# Editing a nanobody against a B30.2/SPRY domain

The target is a B30.2/SPRY domain-containing protein from Sauria.

Target sequence: MLIEQVNVTLDPDTAHPELNLSEDRKSMRRGDKWKDLPDNPERFDANCCVLGCEGFTTGRRYWEVEVGDNRYWAVGVARESVRRKGKSNFSPEDGIWAVERWGDKYRVCTSHLSPSSHLKRILVFLDCTEGQVTIFDAETGASIFTFPPASFTQERIRPWFLVGTLTGSSIRLCL

Starting nanobody, numbered sequentially along the chain: EVQLVESGGGLVQAGGSLRLSCVASGIDSLSPLMAWYRQPPGNERDWVATILRDRINYADSVKGRFTVSRDNAKNTLYLQMNSLEPEDTATYYCWDPFLRIWGQGTLVTVSS

Modelled complex:
Amino acid sequence: MLIEQVNVTLDPDTAHPELNLSEDRKSMRRGDKWKDLPDNPERFDANCCVLGCEGFTTGRRYWEVEVGDNRYWAVGVARESVRRKGKSNFSPEDGIWAVERWGDKYRVCTSHLSPSSHLKRILVFLDCTEGQVTIFDAETGASIFTFPPASFTQERIRPWFLVGTLTGSSIRLCL
Amino acid sequence: EVQLVESGGGLVQAGGSLRLSCVASGIDSLSPLMAWYRQPPGNERDWVATILRDRINYADSVKGRFTVSRDNAKNTLYLQMNSLEPEDTATYYCWDPFLRIWGQGTLVTVSS
């Protein structure tokens, strides 16, 4: 039974045109202009999202995300087939398993969450075989949310990120 | 079947020290994320410390007195407790958040 740390890098071909990625592909922030990028099929064009480069069909994996004092974000995983064009909900029905922060409020889909203190570092844990996605507070190890078991149907599951509407917000992959 | 078993608890006078062990069995290696919690009598479980690989975070109430370490060759997590106070009296549990497994606990009683 092996649990592997993933060195997540962000996939610029999927990144929404307003999303700025660092040169090392380890951090992301929303900018104030629509960049002149190709409208390739894999690029998100509505919600300010981006995927990690690597997708997984097997194994148990985790990665850490530093959200710092940022107040507008979502972090989790998505199916390879997740909708790229047009708006979608951030729910397992749409192929997304994520925790969101909007100002002072945390939520998963329509459910509100009340972590004991605001989150600075998040761990995403993915078990592809059991269909488990759990989001943890990386500082205390406390579970923020454990999704009901999912059937991924052997589809690749990729790290998924959203940066909200505030210019200058930045989120970083910790490895 | 994965199990966590704590040991090393006991009765100690205030100012004393104890070292707790948490041995993981049924796995090839200790999970990268492990935590210590404690439950004082009649109270809820409180977070004590977390280790993620080599990074350790402590609750403010134990900083400078408690030290977490791991020995991956023995699949063992340790909690070194120094300068114990009566308020440290509790059942101590190790916790594997990824596998969602608690140990059975080991009782620490600190007498004044």

All structures here, and all effects on binding, are computed rather than measured.

## Trial 1: Asn57Met

Binder Asn57, in CDR2, only grazes target loop residues Ala138 and Glu139. With Asn57Met, predicted binding improves relative to the starting design, and the variant becomes the incumbent.

Met57 rests against target Glu139, as do binder Trp47 and Thr50, and Thr50 gains a hydrogen bond to its backbone. Binder Leu33 loses contact with target Leu123, and Trp47 loses its hydrogen bond to the target Thr140 backbone. The longer side chain may help seat this design against the loop.

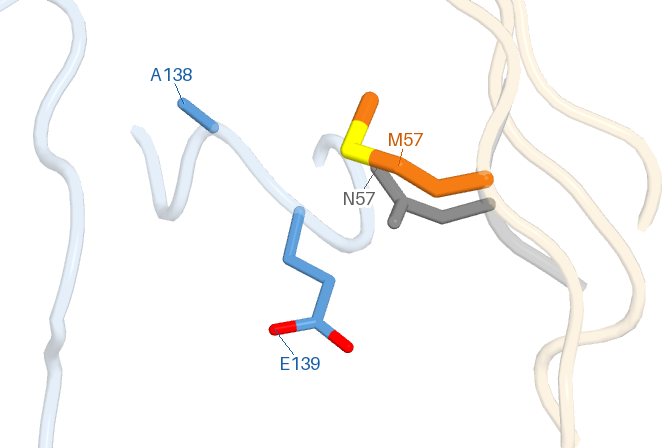
Asn57Met, with the old side chain in gray, the new one in orange, and target Ala138 and Glu139 in blue. The close-ups each come from a single predicted structure, whose polar contacts are dashed; some don't hold up in repeat predictions, and the text doesn't count them.

## Trial 2: Phe98Arg

Binder Phe98, in CDR3, lies against target Ile3, Tyr62, Leu123, Phe125 and Phe136. Computed affinity following Phe98Arg turns out far lower than the incumbent's.

The variant cannot be placed reliably on the target. Burying a charge in this hydrophobic patch is probably costly, and Phe98 stays.

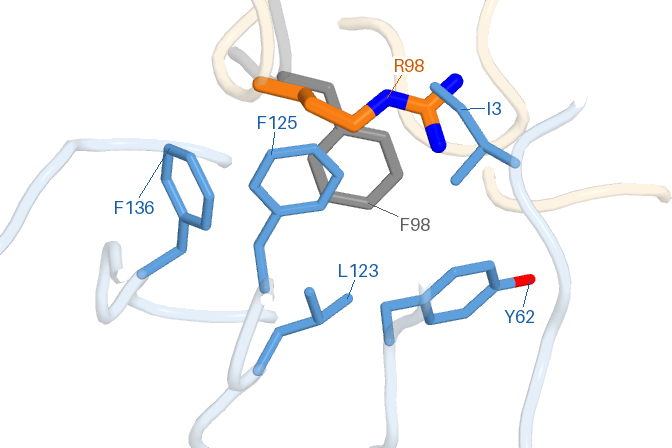
Phe98Arg, overlaid on the earlier pose, with target Ile3, Tyr62, Leu123, Phe125 and Phe136.

## Trial 3: Thr50Asp and Leu52Trp

In CDR2, binder Thr50 hydrogen-bonds to the backbone of target Glu139 and Thr140, while Leu52 contacts target Tyr62 and Leu123. Modelled binding under Thr50Asp and Leu52Trp is severely impaired, so neither is kept.

No dependable bound arrangement emerges. Aspartate may be repelled by Glu139, and tryptophan may be too large, but their effects cannot be separated.

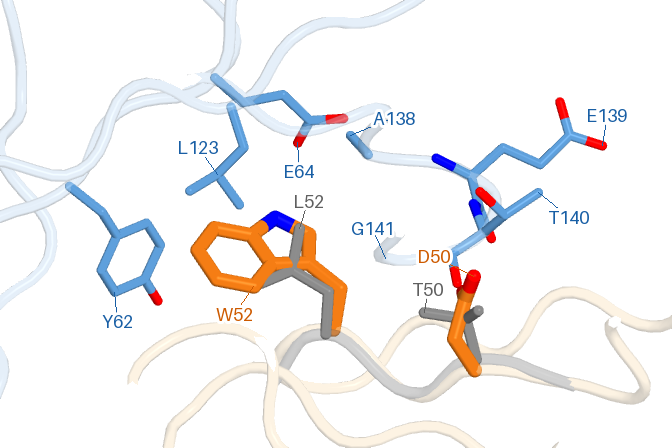
Thr50Asp and Leu52Trp, overlaid on the earlier pose, near target Tyr62, Leu123, Glu139 and Thr140.

## Trial 4: Leu99Met and Arg100Gln

In CDR3, binder Leu99 brushes target Arg60, and Arg100 leans on target Thr146. If Leu99Met and Arg100Gln are introduced, the predicted verdict for binding is improvement. Both join the incumbent.

Met99 still hardly reaches Arg60, whereas Gln100 hydrogen-bonds to Thr146. A smaller, neutral residue may suit that strand better than arginine, though the pair shares the credit.

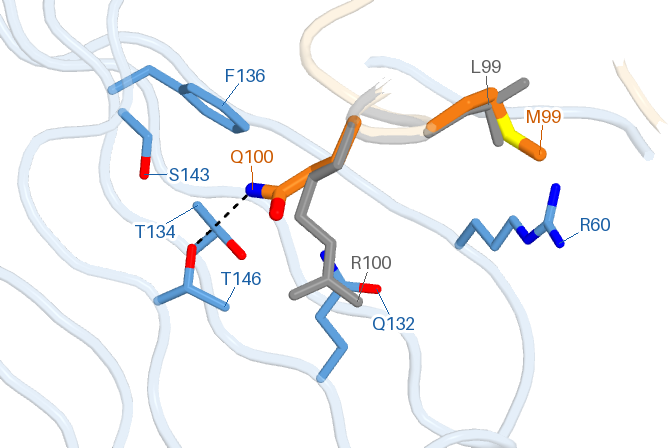
Leu99Met and Arg100Gln, with target Arg60, Thr134, Phe136 and Thr146.

## Trial 5: Arg55Tyr and Gln100Ser

Binder Arg55, in CDR2, forms a salt bridge with target Glu64 while sitting near the like charge of target Arg121. Binder Gln100 hydrogen-bonds to target Thr146. For Arg55Tyr with Gln100Ser, predicted binding deteriorates sharply relative to the incumbent, which stands.

Tyr55 hydrogen-bonds to Glu64, and Ser100 has no lasting contact. Binder Arg53 takes up a salt bridge with Glu64 and a hydrogen bond to target Tyr62. A rigid ring may fit poorly at position 55, but this trial alone cannot assign blame.

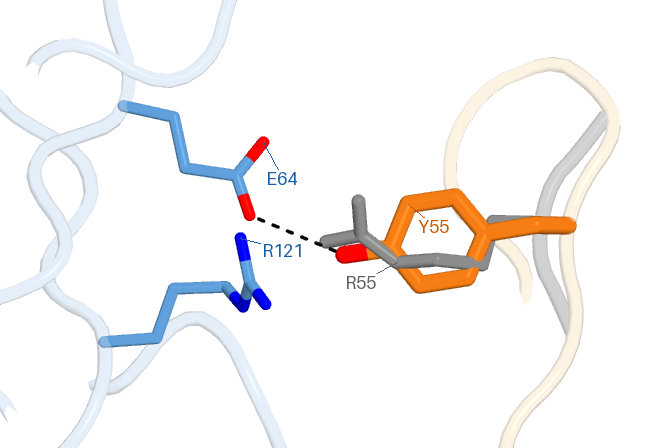
Arg55Tyr beside target Glu64 and Arg121.

## Trial 6: Gln100Ser

Gln100Ser alone shortens the binder residue that hydrogen-bonds to target Thr146. Predicted affinity turns out about unchanged, and the incumbent keeps Gln100.

Serine makes no persistent contact, so that hydrogen bond appears dispensable. This points to Arg55Tyr as the main problem in trial 5. It also suggests that the gain in trial 4 comes from something other than the new bond.

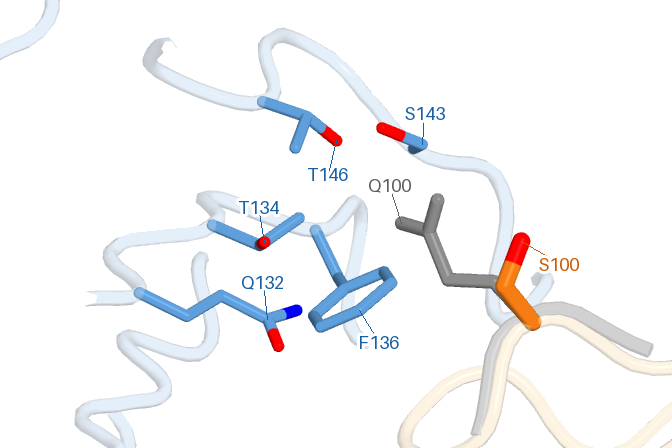
Gln100Ser near target Thr134, Ser143 and Thr146.

## Trial 7: Thr50Asp and Leu52Val

Binder Thr50 holds the backbone of target Glu139 and Thr140, and Leu52 sits against target Tyr62 and Leu123. Computed binding under Thr50Asp and Leu52Val is greatly impaired, and both are dropped.

The binder's placement is uncertain. Asp50 now fares badly alongside both a larger and a smaller residue 52, which casts suspicion on an acid beside Glu139. Both replacements of Leu52 could be harmful too.

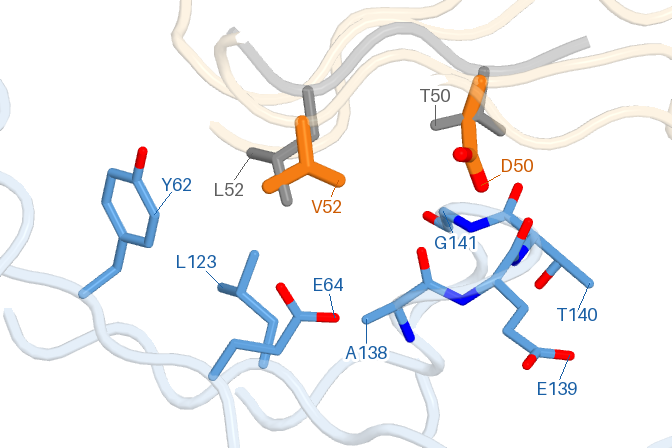
Thr50Asp and Leu52Val, with target Tyr62, Leu123, Glu139 and Thr140.

## Trial 8: Thr50Leu and Arg55His

Binder Thr50 bonds to the target's loop backbone, and Arg55 pairs with target Glu64. If Thr50Leu and Arg55His are introduced, the expected result is a large impairment of binding. The incumbent remains.

There is no trustworthy complex to inspect. Leucine lacks threonine's hydroxyl, and histidine brings another ring to position 55, so either could be responsible.

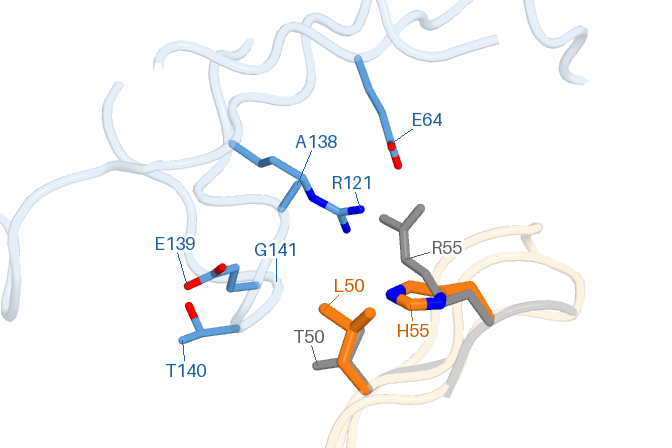
Thr50Leu and Arg55His, with target Glu64, Arg121, Glu139 and Thr140.

## Trial 9: Pro97Arg and Phe98Asn

Binder Pro97, in CDR3, contacts target Phe136 and Gly141, next to the hydrophobic patch covered by Phe98. For Pro97Arg with Phe98Asn, modelled binding falls far below the incumbent's, and the pair is discarded.

The variant finds no convincing position. Polar side chains probably cover this surface poorly, and losing proline may also loosen the binder's loop.

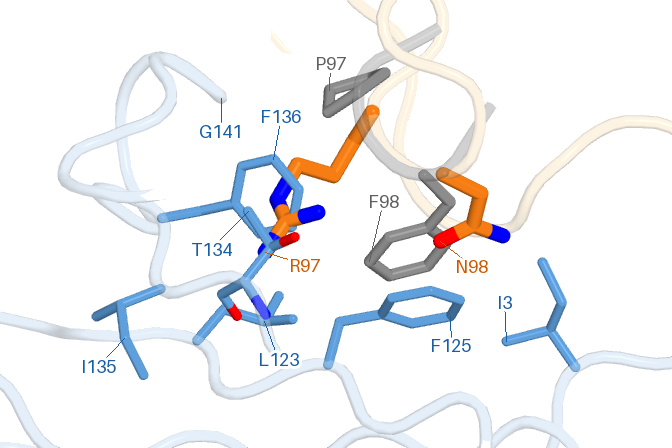
Pro97Arg and Phe98Asn, overlaid on the earlier pose, near target Leu123, Phe125, Phe136 and Gly141.

## Trial 10: Ser31Gly and Phe98Asp

Binder Ser31, in CDR1, skims target Ile3, part of the patch beneath Phe98. Predicted affinity following Ser31Gly and Phe98Asp comes out much lower, so neither carries forward.

The new contacts cannot be read with confidence. Every variant with a polar or charged residue 98 fares badly, suggesting a need for nonpolar bulk there. Glycine's own effect is unresolved.

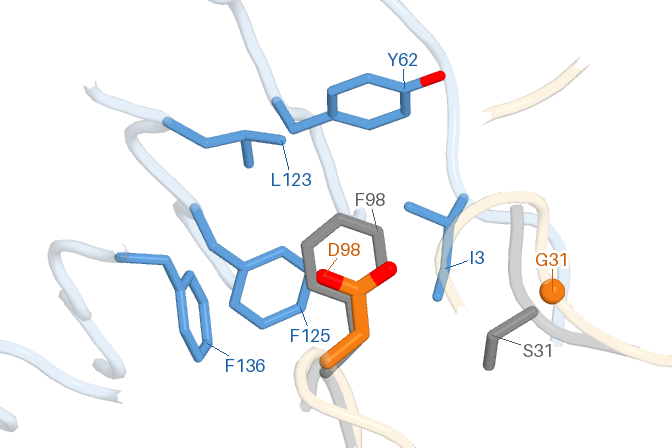
Ser31Gly and Phe98Asp, overlaid on the earlier pose, near target Ile3, Tyr62, Leu123 and Phe125.

## Trial 11: Met57Tyr and Trp95Ser

Binder Met57 lies along target Glu139, and Trp95, in CDR3, hydrogen-bonds to the target Gly141 backbone. Binding under Met57Tyr and Trp95Ser is predicted to be impaired, leaving the incumbent in place.

Tyr57 keeps the Glu139 contact, while Ser95 has no stable partner. Binder Leu33 now touches target Gly141, Thr50 rests on target Thr140, and Trp47 regains its bond to the Thr140 backbone. These mixed changes do not clearly explain the decline.

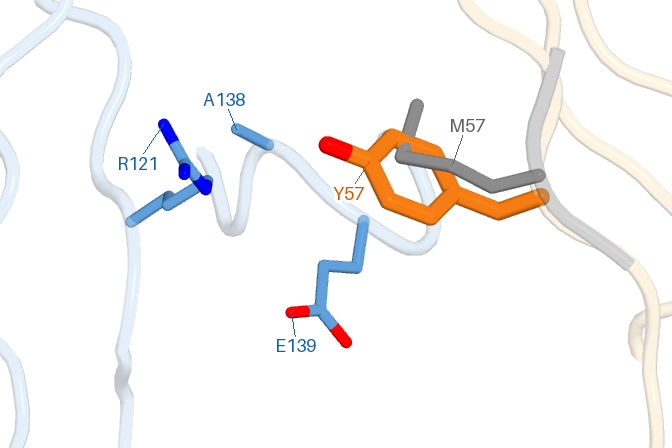
Met57Tyr, with target Arg121, Ala138 and Glu139.

## Trial 12: Ser31Thr and Leu33Phe

In CDR1, binder Ser31 scarcely meets target Ile3, and Leu33 contacts target Leu123 in this comparison. If Ser31Thr and Leu33Phe are introduced, the computed verdict is better binding. Both enter the incumbent.

Thr31 settles against Ile3, and Phe33 spans target Leu123, Phe136, Ala138 and Gly141. Binder Leu52 gains contact with target Glu64, and Arg55 with target Arg121. Binder Pro32 leaves Ile3, and Thr50 loses its bond to target Thr140. Fuller coverage of the hydrophobic surface is the likely benefit, although neither edit is tested alone.

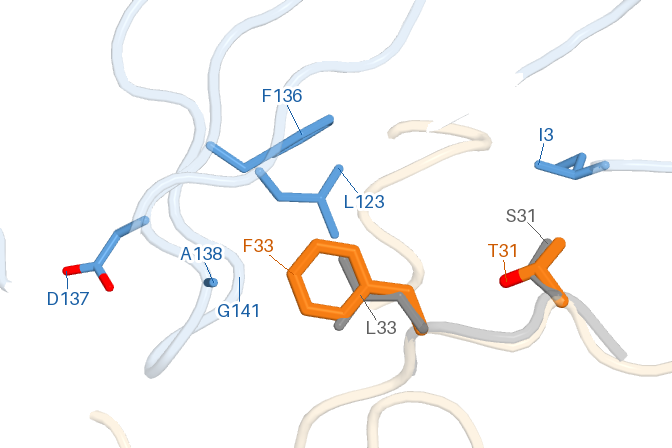
Ser31Thr and Leu33Phe, with target Ile3, Leu123, Phe136, Ala138 and Gly141.

## Trial 13: Met57Asn

Binder Met57, which rests on target Glu139, reverts to its starting identity. With Met57Asn, predicted binding persists roughly unchanged relative to the incumbent, which retains Met57.

Asn57 makes only glancing contact with Glu139, but binder Thr50 now touches target Thr140 and bonds to its backbone again. That may compensate. The advantage of methionine in trial 1 seems to depend on the surrounding design.

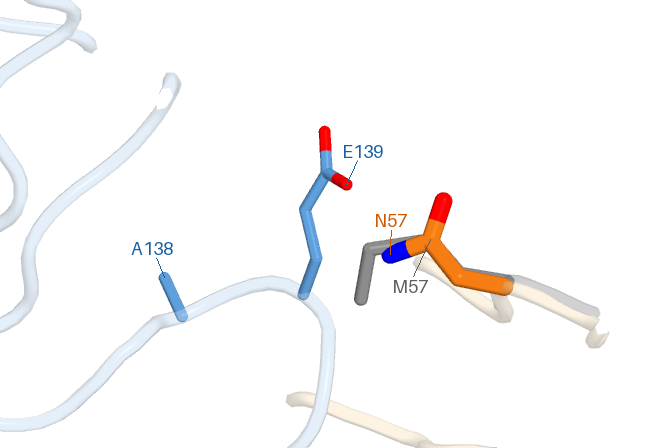
Met57Asn beside target Ala138 and Glu139.

## Trial 14: Arg55Asp and Trp95Thr

Binder Arg55 pairs with target Glu64 and presses against target Arg121, while Trp95 bonds to the target Gly141 backbone. Modelled affinity following Arg55Asp and Trp95Thr turns out about the same, and neither is adopted.

Asp55 just reaches Arg121, Thr95 has no consistent contact, and binder Leu52 leaves target Tyr62. Binder Arg53 takes over the Glu64 salt bridge. That swap also occurs in trial 5, so it cannot be the whole explanation; a small acid may suit the neighbourhood of Arg121 better than a ring does. The Trp95 hydrogen bond appears nonessential here.

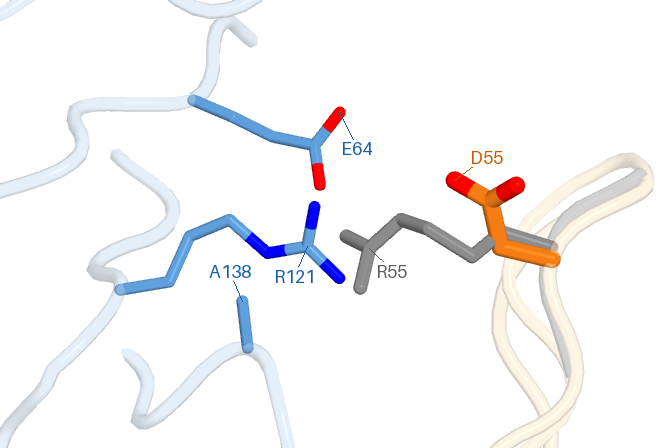
Arg55Asp, with target Glu64, Arg121 and Ala138.

## Trial 15: Leu52Tyr and Trp95Tyr

Binder Leu52 nestles among target Tyr62, Glu64 and Leu123, and Trp95 bonds to target Gly141. Predicted binding under Leu52Tyr and Trp95Tyr is impaired, so the incumbent holds.

Tyr52 keeps Tyr62 and Leu123 but loses Glu64, and Tyr95 only brushes Gly141. Since trial 14 tolerates losing Trp95, a poorer fit at position 52 is plausible, though unproven.

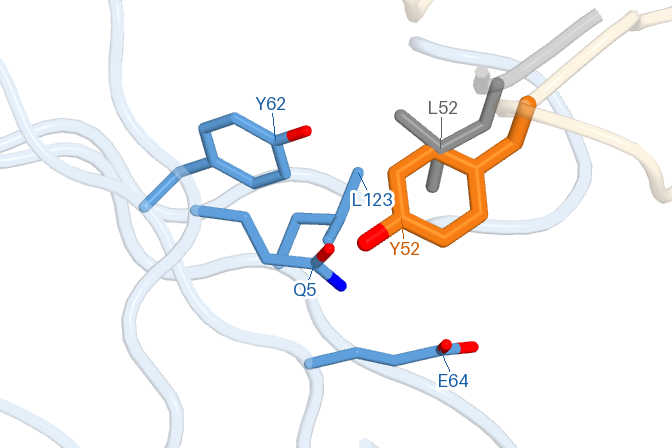
Leu52Tyr among target Gln5, Tyr62, Glu64 and Leu123.

## Trial 16: Leu52Pro and Pro97Leu

Binder Leu52 contacts the target's strands at Tyr62, Glu64 and Leu123, and Pro97 covers target Phe136 and Gly141. If Leu52Pro and Pro97Leu are introduced, the prediction is a severe loss of binding. Both are set aside.

Pro52 loses regular contact with the target. Leu97 keeps proline's partners and adds Leu123. Binder Phe33 and Phe98 both come off Phe136, which binder Gln100 now touches, and Arg53 loses its bond to target Gln5. Proline may distort CDR2, while leucine may crowd the aromatic residues out of place.

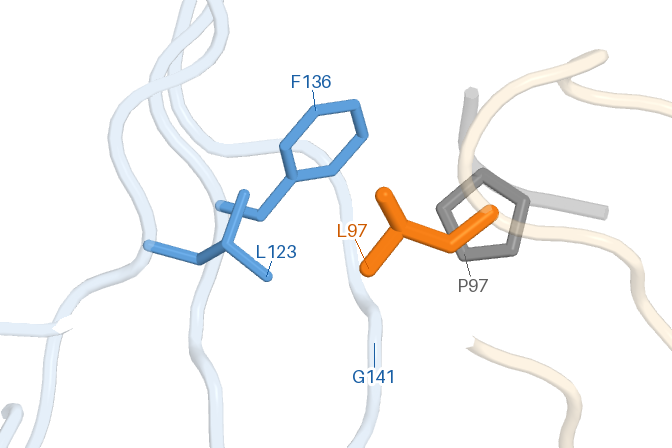
Pro97Leu, with target Leu123, Phe136 and Gly141.

## Trial 17: Leu52Val and Arg53Trp

Binder Leu52 touches target Tyr62, Glu64 and Leu123, and its neighbour Arg53 hydrogen-bonds to target Gln5 and Tyr62. For Leu52Val with Arg53Trp, computed binding deteriorates relative to the incumbent, which is retained.

Val52 loses Leu123 and only skims target Tyr62, Glu64 and Ala138. Trp53 keeps the hydrogen bonds but no longer lies against Gln5, and binder Phe33 loses Ala138. Valine may be too short for this site, although tryptophan could contribute.

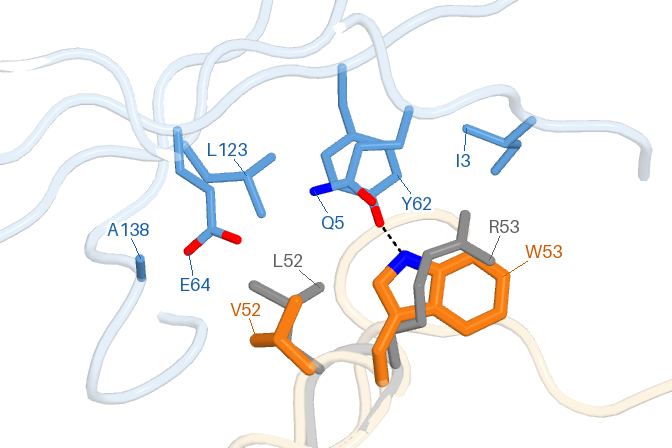
Leu52Val and Arg53Trp, with target Gln5, Tyr62, Glu64, Leu123 and Ala138.

## Trial 18: Asp54Thr and Met99Leu

Binder Asp54, in CDR2, has no sustained target contact, and Met99 now rests on target Met1. Expected affinity following Asp54Thr and Met99Leu is essentially unchanged, so the incumbent stays.

Thr54 likewise has no partner, and Leu99 keeps the Met1 contact. Both positions seem tolerant of these substitutions, probably because they are peripheral.

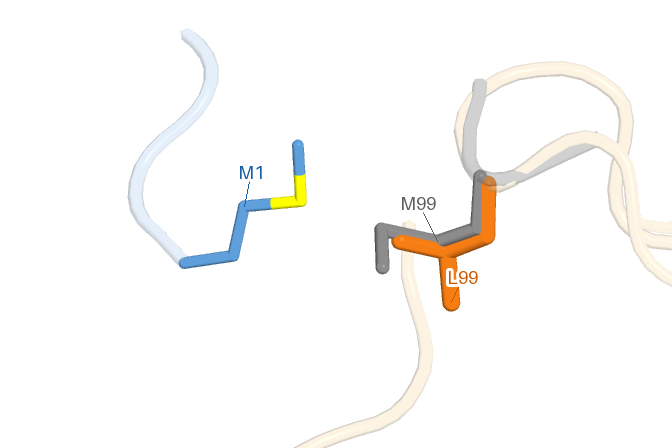
Met99Leu beside target Met1.

## The final design

The overall best is the incumbent from trial 12, carrying Ser31Thr, Leu33Phe, Asn57Met, Leu99Met and Arg100Gln. Its predicted binding is far better than the starting design's, and its interface is modelled with confidence.

Final sequence: EVQLVESGGGLVQAGGSLRLSCVASGIDSLTPFMAWYRQPPGNERDWVATILRDRIMYADSVKGRFTVSRDNAKNTLYLQMNSLEPEDTATYYCWDPFMQIWGQGTLVTVSS

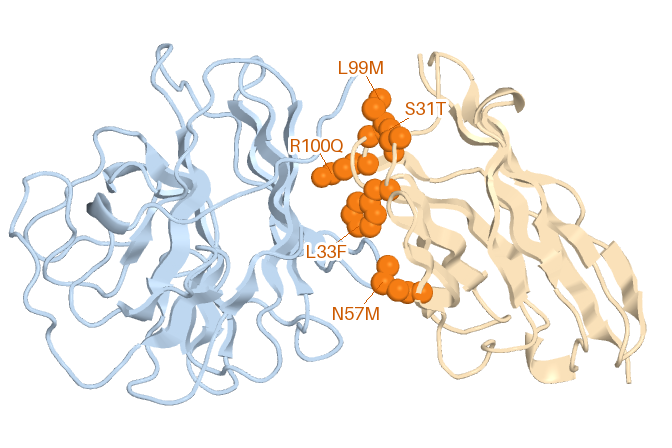
The whole final complex, with the target in pale blue, the binder in pale orange, and side chains that differ from the start as orange spheres.

## What this target wants from a binder

The predictions favor nonpolar coverage of target Ile3, Tyr62, Leu123, Phe125 and Phe136. Binder Phe98 spans this patch, supported by compact Pro97, medium-sized Leu52, and the pairing of Thr31 with Phe33.

Around that core, they favor keeping small, neutral Thr50 against the target Glu139 backbone, and an arginine at binder position 55 or 53 within reach of target Glu64. Binder Met57 helps in one setting and is dispensable in another, while positions 54, 95, 99 and 100 each accept at least one alternative.

The predictions disfavor polar or charged residues at binder position 98 and, probably, rings at 55. Every variant that replaces Thr50, Leu52 or Pro97 also loses ground, so these are best kept, although that evidence comes entirely from paired edits.